Client: A phenylalanine in one of the target's loops sits among a tryptophan, a histidine, a tyrosine and a lysine from my antibody Fv. The target is a DUF192 domain-containing protein from Clostridia.

Target sequence: MRVLNCKNNQVLVTNLRIANTFFKRLKGLMGEKSLTEGEGLLIIPCNFIHTFFMRFPIGAVFLDNKDYVVKTMEIKPFRISSVVYKAIKVLELPGGVIRKGLVQEGDRLIFIED

Starting Fv: VH: QVQLQQPGSELVRPGASVKLSCKASGYEIRLLATHWVKQRPGQGLEWIGNIDPRGNSTNYNEKFKRKATLTVDTSSNTAYMELSSLTSEDSAVYFCTVAEGAYWGQGTSVTVSS VL: DVVMTQTPLSLPVSLGDQASISCRSSQSLLDSYGNTWLHWYLQKPGQSPKLLIYKVSNRMSGVPDRFSGSGSGTDFTLKISRVEAEDLGVYFCSQALQLPLTFGGGTKLEIK

Predicted complex (target, then binder):
């Protein structure tokens, strides 16, 4: 599954993993050594994240039910976000994607299967 | 940032109960499990139990399940531990900790008068 | 319950010495995802424990590289390559694989 930003057809993710069960949401990225370019994790349902026991920073993209970006943040290990009440899912990206301006608040994302 | 605030000391009589507080700041207490740990003078650390508001679960070390009662008040962002039927064996420092031991309160010294 | 056995109980050193602390668990701390849930804490007098090293070998931010953790299975070691005065205190290992959470008995690092 791929993820695109509608405003410029920018490819954000070429290999998306989905955490949609209790255990997958609990695990998140805790066991990973890194998150490389093109990788992403979608956590659903979700409106906050933490990075406890992670080894690397991530970019977090909070999405509403229409896949509009309602908040973005770069997060270091051992942090917890505030609750983003408009969000129903969170896309976790490699650190630096948000800083590079590839996704920002108000953007709409498209999830493309197969 | 994540911080946990505990009162410094409590002086209590044998046979009474005491309710220890752990006030969270920098995050919403409903988002993380809160753990409690006992340390007697010159002794090691003993895990008492945890309370996880997200999972609606409370777990006790068998040693403490007749001694301690854990609760959370989300409106005040505070976790509580009540210790009952106090004896001199209950004189110790009691810590709260979150994020599986990544953040600790400064501890409450409980003294049970003889 | 997972028993954590820590040696030595007291470790007198001179500043600049290497220090080595051993921790053994009564069972493997490896989970099904490949993580080993062994942590090291430092507690200074009058303070709470402070997480130093997590999952065997990962230093917390701000922890000097003279601290290193190693081990696998049930045998783990914390090393300090050159002890400084700020390193003195009581070191605990812990397991976070399963409940109840359990801790080693502590190692007091102190000046000779």
């Amino acid at each position: 599954m791929r993820v695109l930003n509608c405003k410029n057809n920018q490819v954000l993710v070429t290999n998306l993993r989905i955490a949609n069960t209790f255990f997958k949401r609990l695990k998140g990225l805790m066991g990973e050594k890194s998150l490389t370019e093109g990788e992403g994790l979608l956590i659903i349902p979700c409106n906050f994240i933490h990075t406890f026991f992670m080894r690397f920073p991530i970019g977090a993209v909070f999405l509403d039910n229409k896949d509009y970006v309602v908040k973005t943040m770069e997060i270091k290990p051992f942090r917890i976000s505030s609750v983003v009440y408009k969000a129903i899912k969170v896309l976790e990206l490699p650190g630096g994607v948000i800083r590079k301006g590839l996704v920002q608040e108000g953007d709409r994302l498209i999830f493309i299967e197969d | 940032q994540v911080q946990l605030q505990q009162p410094g000391s409590e002086l209590v009589r044998p046979g009474a109960s005491v309710k220890l507080s752990c006030k969270a700041s920098g995050y919403e207490i409903r988002l993380l499990a809160t753990h409690w740990v006992k340390q007697r003078p010159g002794q090691g650390l003993e895990w008492i139990g945890n309370i996880d508001p997200r999972g609606n679960s409370t777990n006790y070390n068998e040693k403490f399940k007749r001694k301690a009662t854990l609760t959370v008040d989300t409106s005040s962002n505070t976790a509580y531990m009540e210790l009952s039927s106090l004896t001199s064996e209950d004189s110790a420092v009691y810590f709260c900790t979150v994020a599986e031991g990544a953040y600790w309160g400064q501890g409450t010294s409980v003294t049970v008068s003889s | 319950d997972v028993v954590m056995t820590q040696t030595p109980l007291s470790l007198p050193v001179s500043l600049g010495d290497q220090a080595s602390i051993s921790c053994r668990s009564s069972q493997s701390l490896l989970d099904s995802y490949g993580n080993t849930w062994l942590h090291w804490y430092l507690q200074k007098p009058g303070q709470s424990p402070k997480l130093l090293i997590y999952k065997v070998s990962n230093r917390m931010s701000g922890v000097p590289d003279r601290f290193s953790g190693s081990g696998s299975g049930t045998d783990f070691t914390l090393k300090i390559s050159r002890v400084e005065a700020e390193d003195l205190g009581v070191y605990f290992c812990s397991q976070a694989l399963q409940l109840p959470l359990t801790f080693g008995g502590g190692t007091k690092l102190e000046i000779k």

Consultant: That is the target's Phe53. Numbering is sequential along each chain; antibody residues carry VH or VL, and unlabelled residues belong to the target. All structures and binding effects here are predictions, not experimental findings.

Client: Take VH Gly55Leu, VL Tyr33Asn and VL Asn58Phe together. The glycine has no stable contact, the tyrosine rests on Lys27, and the asparagine grazes Arg55.

Consultant: This mutant ranks higher and becomes the running best. VH Leu55 reaches Phe22 and Leu26, VL Phe58 lies against Arg55, and VL Asn33 lets go of Lys27. VL Lys55 also stops sitting near the like-charged Arg55. Added nonpolar contact may help, though no single mutation can take the credit.

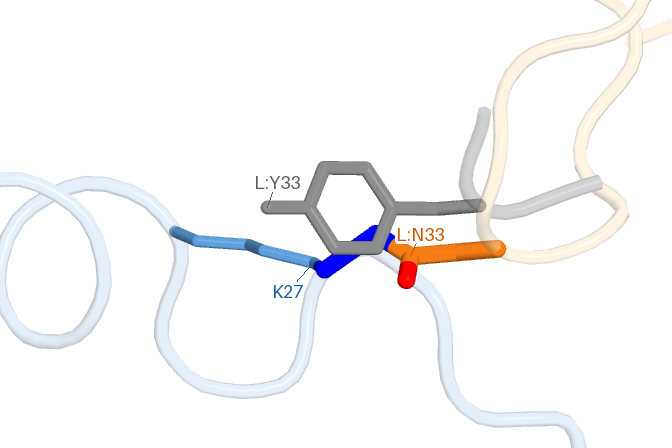
VL Tyr33Asn beside Lys27, with the old side chain gray, the new one orange and target residues blue. Dashes in these pictures mark polar contacts in a single prediction; some don't hold up in repeat predictions, and the text doesn't count them.

Client: What about VH Glu100Trp? That CDR-H3 glutamate leans on Phe53.

Consultant: Computed binding goes up, so it stays. The tryptophan meets Lys27 and Met30, while VH Ala102 picks up Phe53. This largely greasy patch probably prefers an uncharged neighbor to a carboxylate.

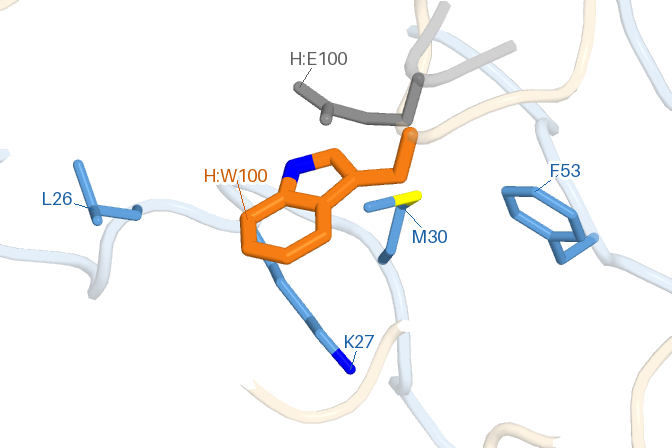
VH Glu100Trp with Leu26, Lys27, Met30 and Phe53.

Client: And VH Leu32Tyr with VL Asn33Asp? The CDR-H1 leucine touches Phe52 and Ile80; the asparagine only brushes Gly31 and Lys33.

Consultant: The pair is predicted to bind far worse and is dropped. No reliable pose emerges. Tyrosine may be too bulky beside Phe52 and Ile80, but the new charge could also matter.

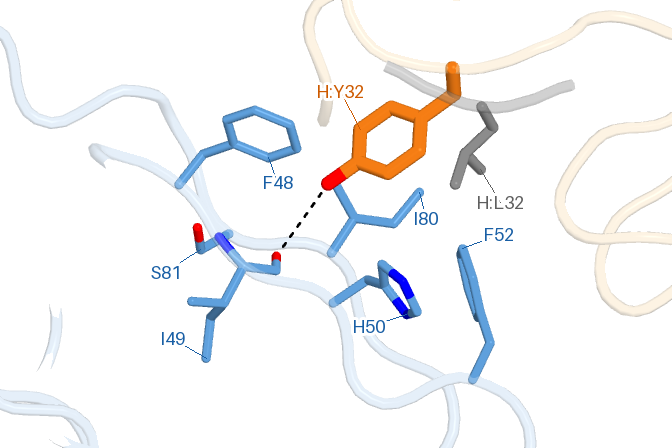
VH Leu32Tyr with Phe48, His50, Phe52, Ile80 and nearby residues.

Client: VL His39, in the framework, contacts Phe53. How does VL His39Trp fare?

Consultant: It ranks far lower. The tryptophan still meets Phe53, and VH Trp100 and VL Leu51 join it, but VL Trp37 loses that ring, and VH Ala102 and VL Leu51 lose Phe78. The larger side chain seems to disturb the fit around both phenylalanines.

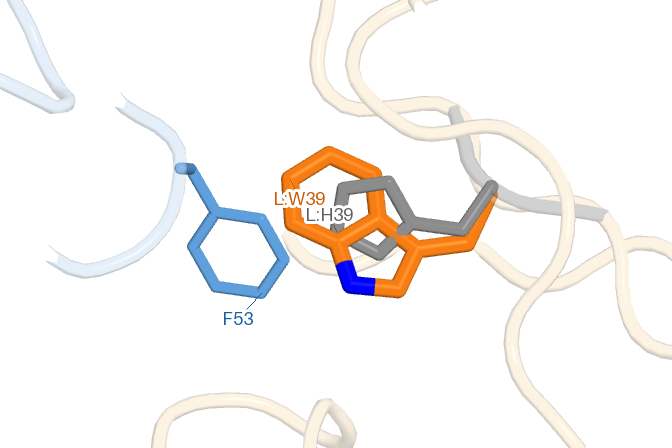
VL His39Trp beside Phe53, with the old binder laid onto the new pose.

Client: Another framework residue, VL Met60, sits against Phe78. What does VL Met60Trp do?

Consultant: Computed binding goes down sharply, and the complex cannot be placed with confidence. A flexible methionine can plausibly mold itself around Phe78 where a broad, rigid ring cannot.

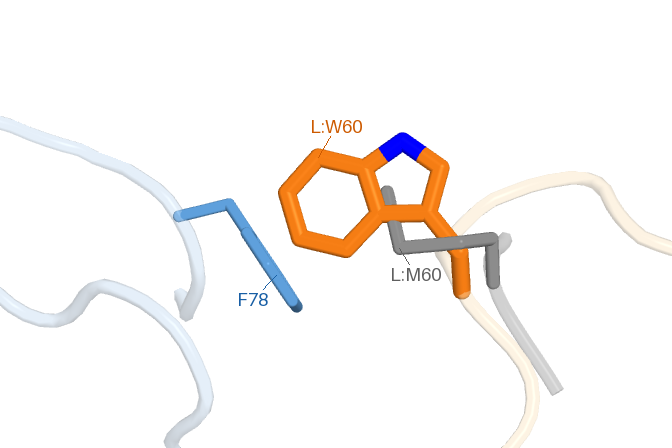
VL Met60Trp beside Phe78, with the mutant laid onto the earlier design's pose.

Client: Consider VH Leu31Gly, VL His39Tyr and VL Leu97Val. The old residues respectively cover Phe48, Ile80 and Val83, contact Phe53, and skim Lys27.

Consultant: The combination is computed to be strongly unfavorable, with no dependable pose. Glycine removes a side chain from a hydrophobic cluster, and tyrosine may crowd Phe53 as tryptophan seems to. The effects cannot be separated.

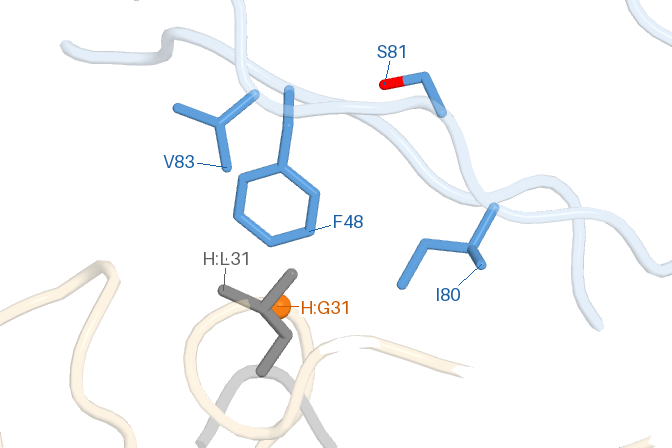
VH Leu31Gly with Phe48, Ile80, Ser81 and Val83.

Client: How about VH Tyr27Pro, VH Leu31Lys and VH Arg54Lys? The tyrosine lies on Ile80, the leucine in that cluster, and the arginine along Phe48.

Consultant: This mutant ranks far below the running best, and its position on the target is uncertain. Charge among nonpolar residues is a likely cost, and proline could reshape CDR-H1.

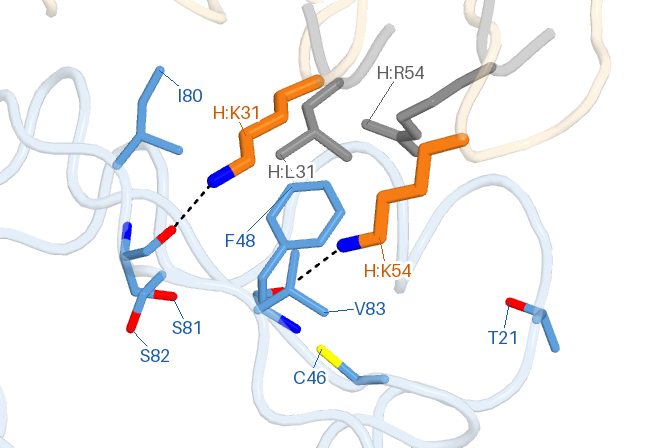
VH Leu31Lys and VH Arg54Lys near Phe48, Ile80 and Val83.

Client: VH Trp100 currently touches Lys27 and Met30. What happens with VH Trp100Pro?

Consultant: It is predicted to bind better and becomes the running best. Proline keeps only Met30, but VH His35 now nestles against Gly28 and hydrogen bonds to its backbone, while VH Asn50 bonds to the Lys27 backbone. VH Ala102 loses Phe53, and VL Asn35 its bond to Gly31. A compact, rigid residue may let this target loop settle closer, which suggests tryptophan's bulk is unnecessary.

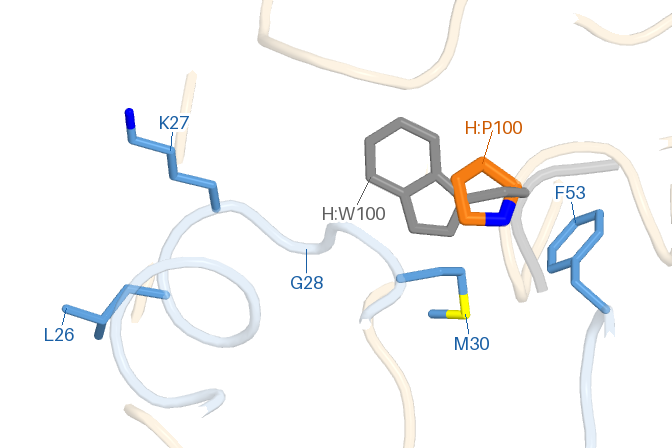
VH Trp100Pro with Leu26, Lys27, Gly28, Met30 and Phe53.

Client: And VH Pro100Ile, replacing the proline that meets Met30?

Consultant: That ranks lower, so proline stays. Isoleucine contacts Leu29 instead, and VH His35 no longer lies against Gly28. Being nonpolar is apparently not enough; proline's shape or backbone restraint probably matters too.

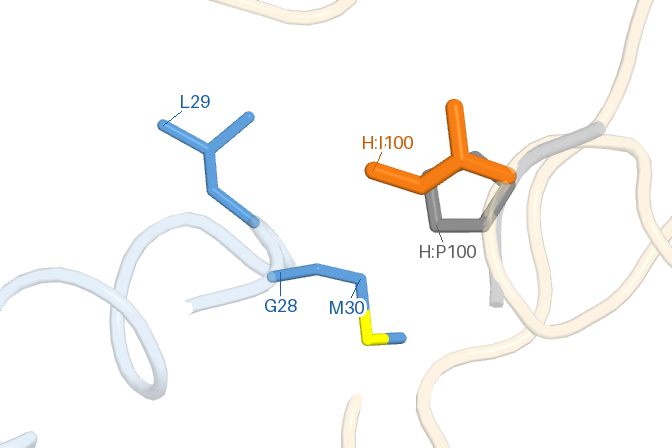
VH Pro100Ile with Gly28, Leu29 and Met30.

Client: VL Phe58, in CDR-L2, rests on Arg55. What about VL Phe58Trp?

Consultant: Computed binding is essentially unchanged, and phenylalanine is retained. Tryptophan makes the same contact. Either aromatic face can presumably lie along arginine, with little gained from extra area.

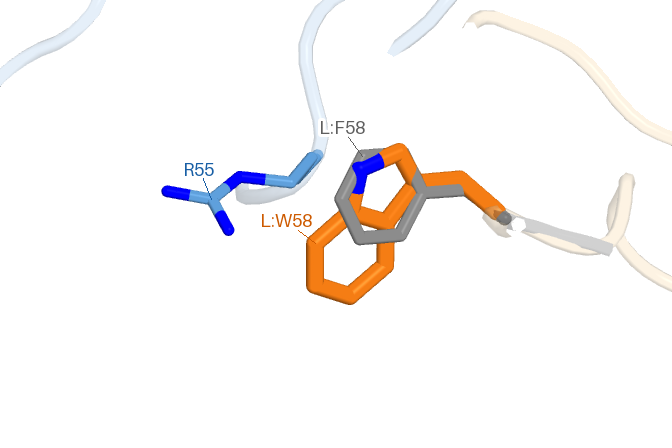
VL Phe58Trp beside Arg55.

Client: Take VH Ser57Arg with VL Tyr54Met. The serine touches Leu26 and hydrogen bonds to its backbone. The tyrosine contacts Phe53, Met54 and Phe78, and bonds to the Met54 backbone.

Consultant: Predicted binding is far worse. The pose moves, and the arginine finds no lasting partner. The methionine touches Phe53, Arg55 and Phe78, but the backbone bonds of both old residues vanish, as do those from VH His35 and VH Asn50. Losing these anchors probably contributes.

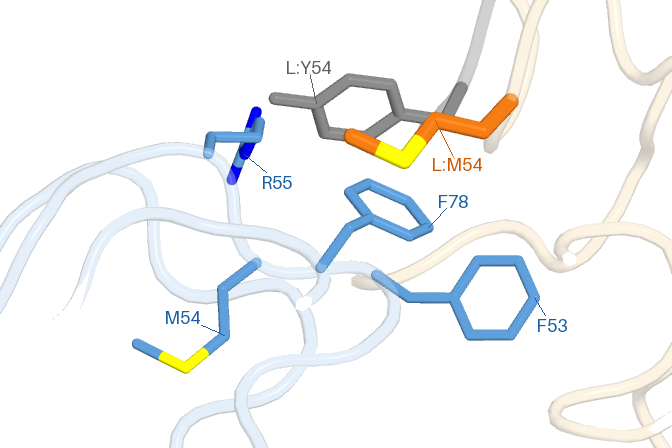
VL Tyr54Met with Phe53, Met54, Arg55 and Phe78.

Client: What of VH Leu31Phe, VH Ala33Pro and VH Leu55Met? VH Leu31 covers Phe48, Ile80 and Val83, the alanine grazes Gly28, and VH Leu55 meets Arg25 and Leu26.

Consultant: Together they are computed to be unfavorable. The phenylalanine keeps Phe48 and Val83 but not Ile80, the proline meets Gly28, and the methionine adds Phe22. Meanwhile VH His35 stops resting on Gly28, VH Ser57 stops resting on Leu26, and VL Asn35 loses a bond to Glu32. With contacts traded both ways, the cause is unclear.

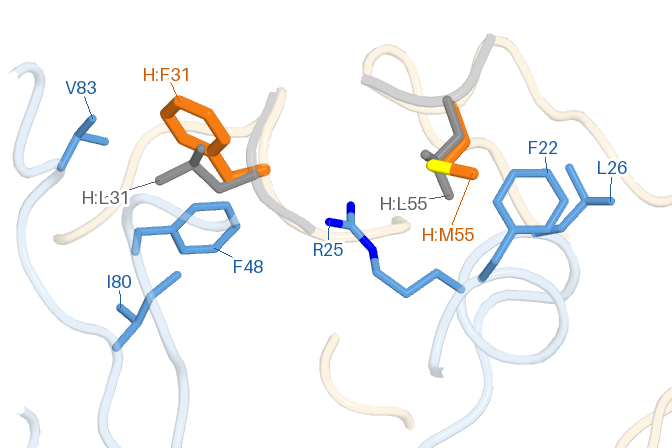
VH Leu31Phe and VH Leu55Met with Phe22, Arg25, Leu26, Phe48, Ile80 and Val83.

Client: How do VH Leu32Val and VH Asp52Thr do? The leucine contacts Phe52 and Ile80; the aspartate hardly reaches Arg25.

Consultant: The mutant ranks higher and takes over as the running best. Valine keeps both partners, and threonine still only brushes Arg25. VH Arg54 gains a hydrogen bond to Asn47 and no longer sits near the like-charged Arg25, which may outweigh VH His35 losing Gly28. Neither mutation is tested alone.

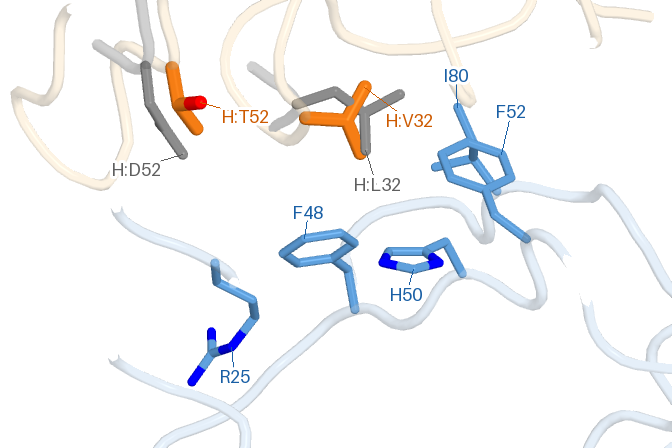
VH Leu32Val and VH Asp52Thr with Arg25, Phe48, His50, Phe52 and Ile80.

Client: And VL Tyr54Glu? That tyrosine touches Phe53 and Phe78 and bonds to the Met54 backbone.

Consultant: Computed binding goes down steeply. Glutamate still reaches both rings but lacks the backbone bond. VH Asn50, VH Arg54 and VH Ser57 lose hydrogen bonds too, and VL Lys55 ends up near Arg55. As methionine also suggests, touching the phenylalanines seems insufficient without tyrosine's ring and hydroxyl.

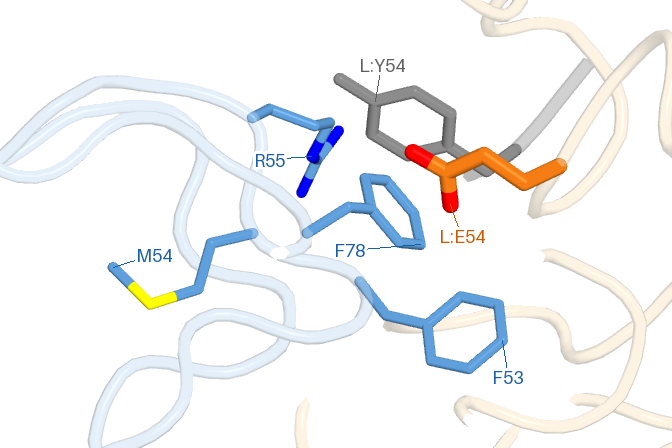
VL Tyr54Glu with Phe53, Met54, Arg55 and Phe78.

Client: Consider VH Leu31Pro, VH Leu55Pro and VH Ala99Ile. VH Leu31 now touches Phe48 and Val83, VH Leu55 meets Arg25 and Leu26, and the alanine contacts Phe52.

Consultant: This mutant ranks far lower. VH Pro31 keeps its partners, but VH Pro55 loses Leu26. The isoleucine spreads across His50, Phe52 and Phe53, and other contacts appear, yet VH Val32 loses Phe52 and VH Arg54 loses Asn47 and Phe48. The added bulk may displace neighbors, or the prolines may distort their loops.

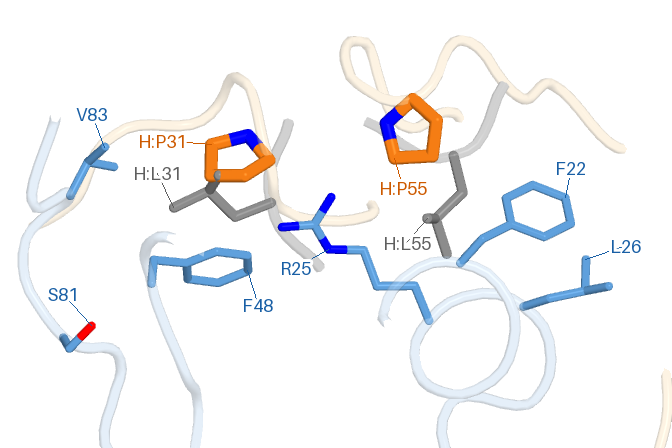
VH Leu31Pro and VH Leu55Pro with Phe22, Arg25, Leu26, Phe48, Ser81 and Val83.

Client: Which design is best overall?

Consultant: The one carrying VH Leu32Val, VH Asp52Thr, VH Gly55Leu, VH Glu100Pro, VL Tyr33Asn and VL Asn58Phe. It is predicted to bind far better than the start, with a confidently modelled interface.

Final Fv: VH: QVQLQQPGSELVRPGASVKLSCKASGYEIRLVATHWVKQRPGQGLEWIGNITPRLNSTNYNEKFKRKATLTVDTSSNTAYMELSSLTSEDSAVYFCTVAPGAYWGQGTSVTVSS VL: DVVMTQTPLSLPVSLGDQASISCRSSQSLLDSNGNTWLHWYLQKPGQSPKLLIYKVSFRMSGVPDRFSGSGSGTDFTLKISRVEAEDLGVYFCSQALQLPLTFGGGTKLEIK

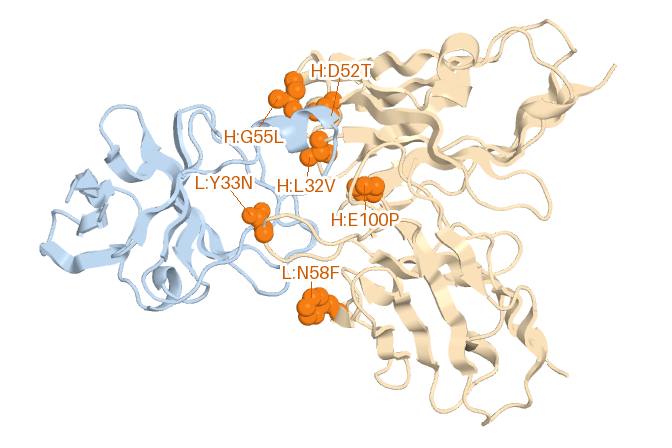
The whole final complex, with the target pale blue, the binder pale orange and side chains that differ from the start as orange spheres.

Client: So what does this target want from a binder?

Consultant: The predictions favor a close fit around its phenylalanines. Phe53 and Phe78 take VL Trp37, VL His39, VL Met60 and VL Tyr54, whose ring comes with a bond to the target backbone. Phe48, Phe52, Ile80 and Val83 appear to suit modest aliphatic side chains at VH 31, 32 and 99, flanked by VH Tyr27 and VH Arg54.

Along the stretch from Arg25 to Met30, they favor proline at VH 100, leucine at VH 55, and small polar residues at VH 50, 57 and 59 that bond to the backbone. Arg55 accepts either tested aromatic at VL 58. Salt bridges from VL Asp31 to Lys24 and from VL Lys55 to Glu32 are modelled but not tested by mutation.

Avoid tryptophan at VL 39 or 60 and glutamate at VL 54. On weaker evidence from combined mutations, also avoid replacing VH Leu31 or VH Ser57, or enlarging VH 32 or 99.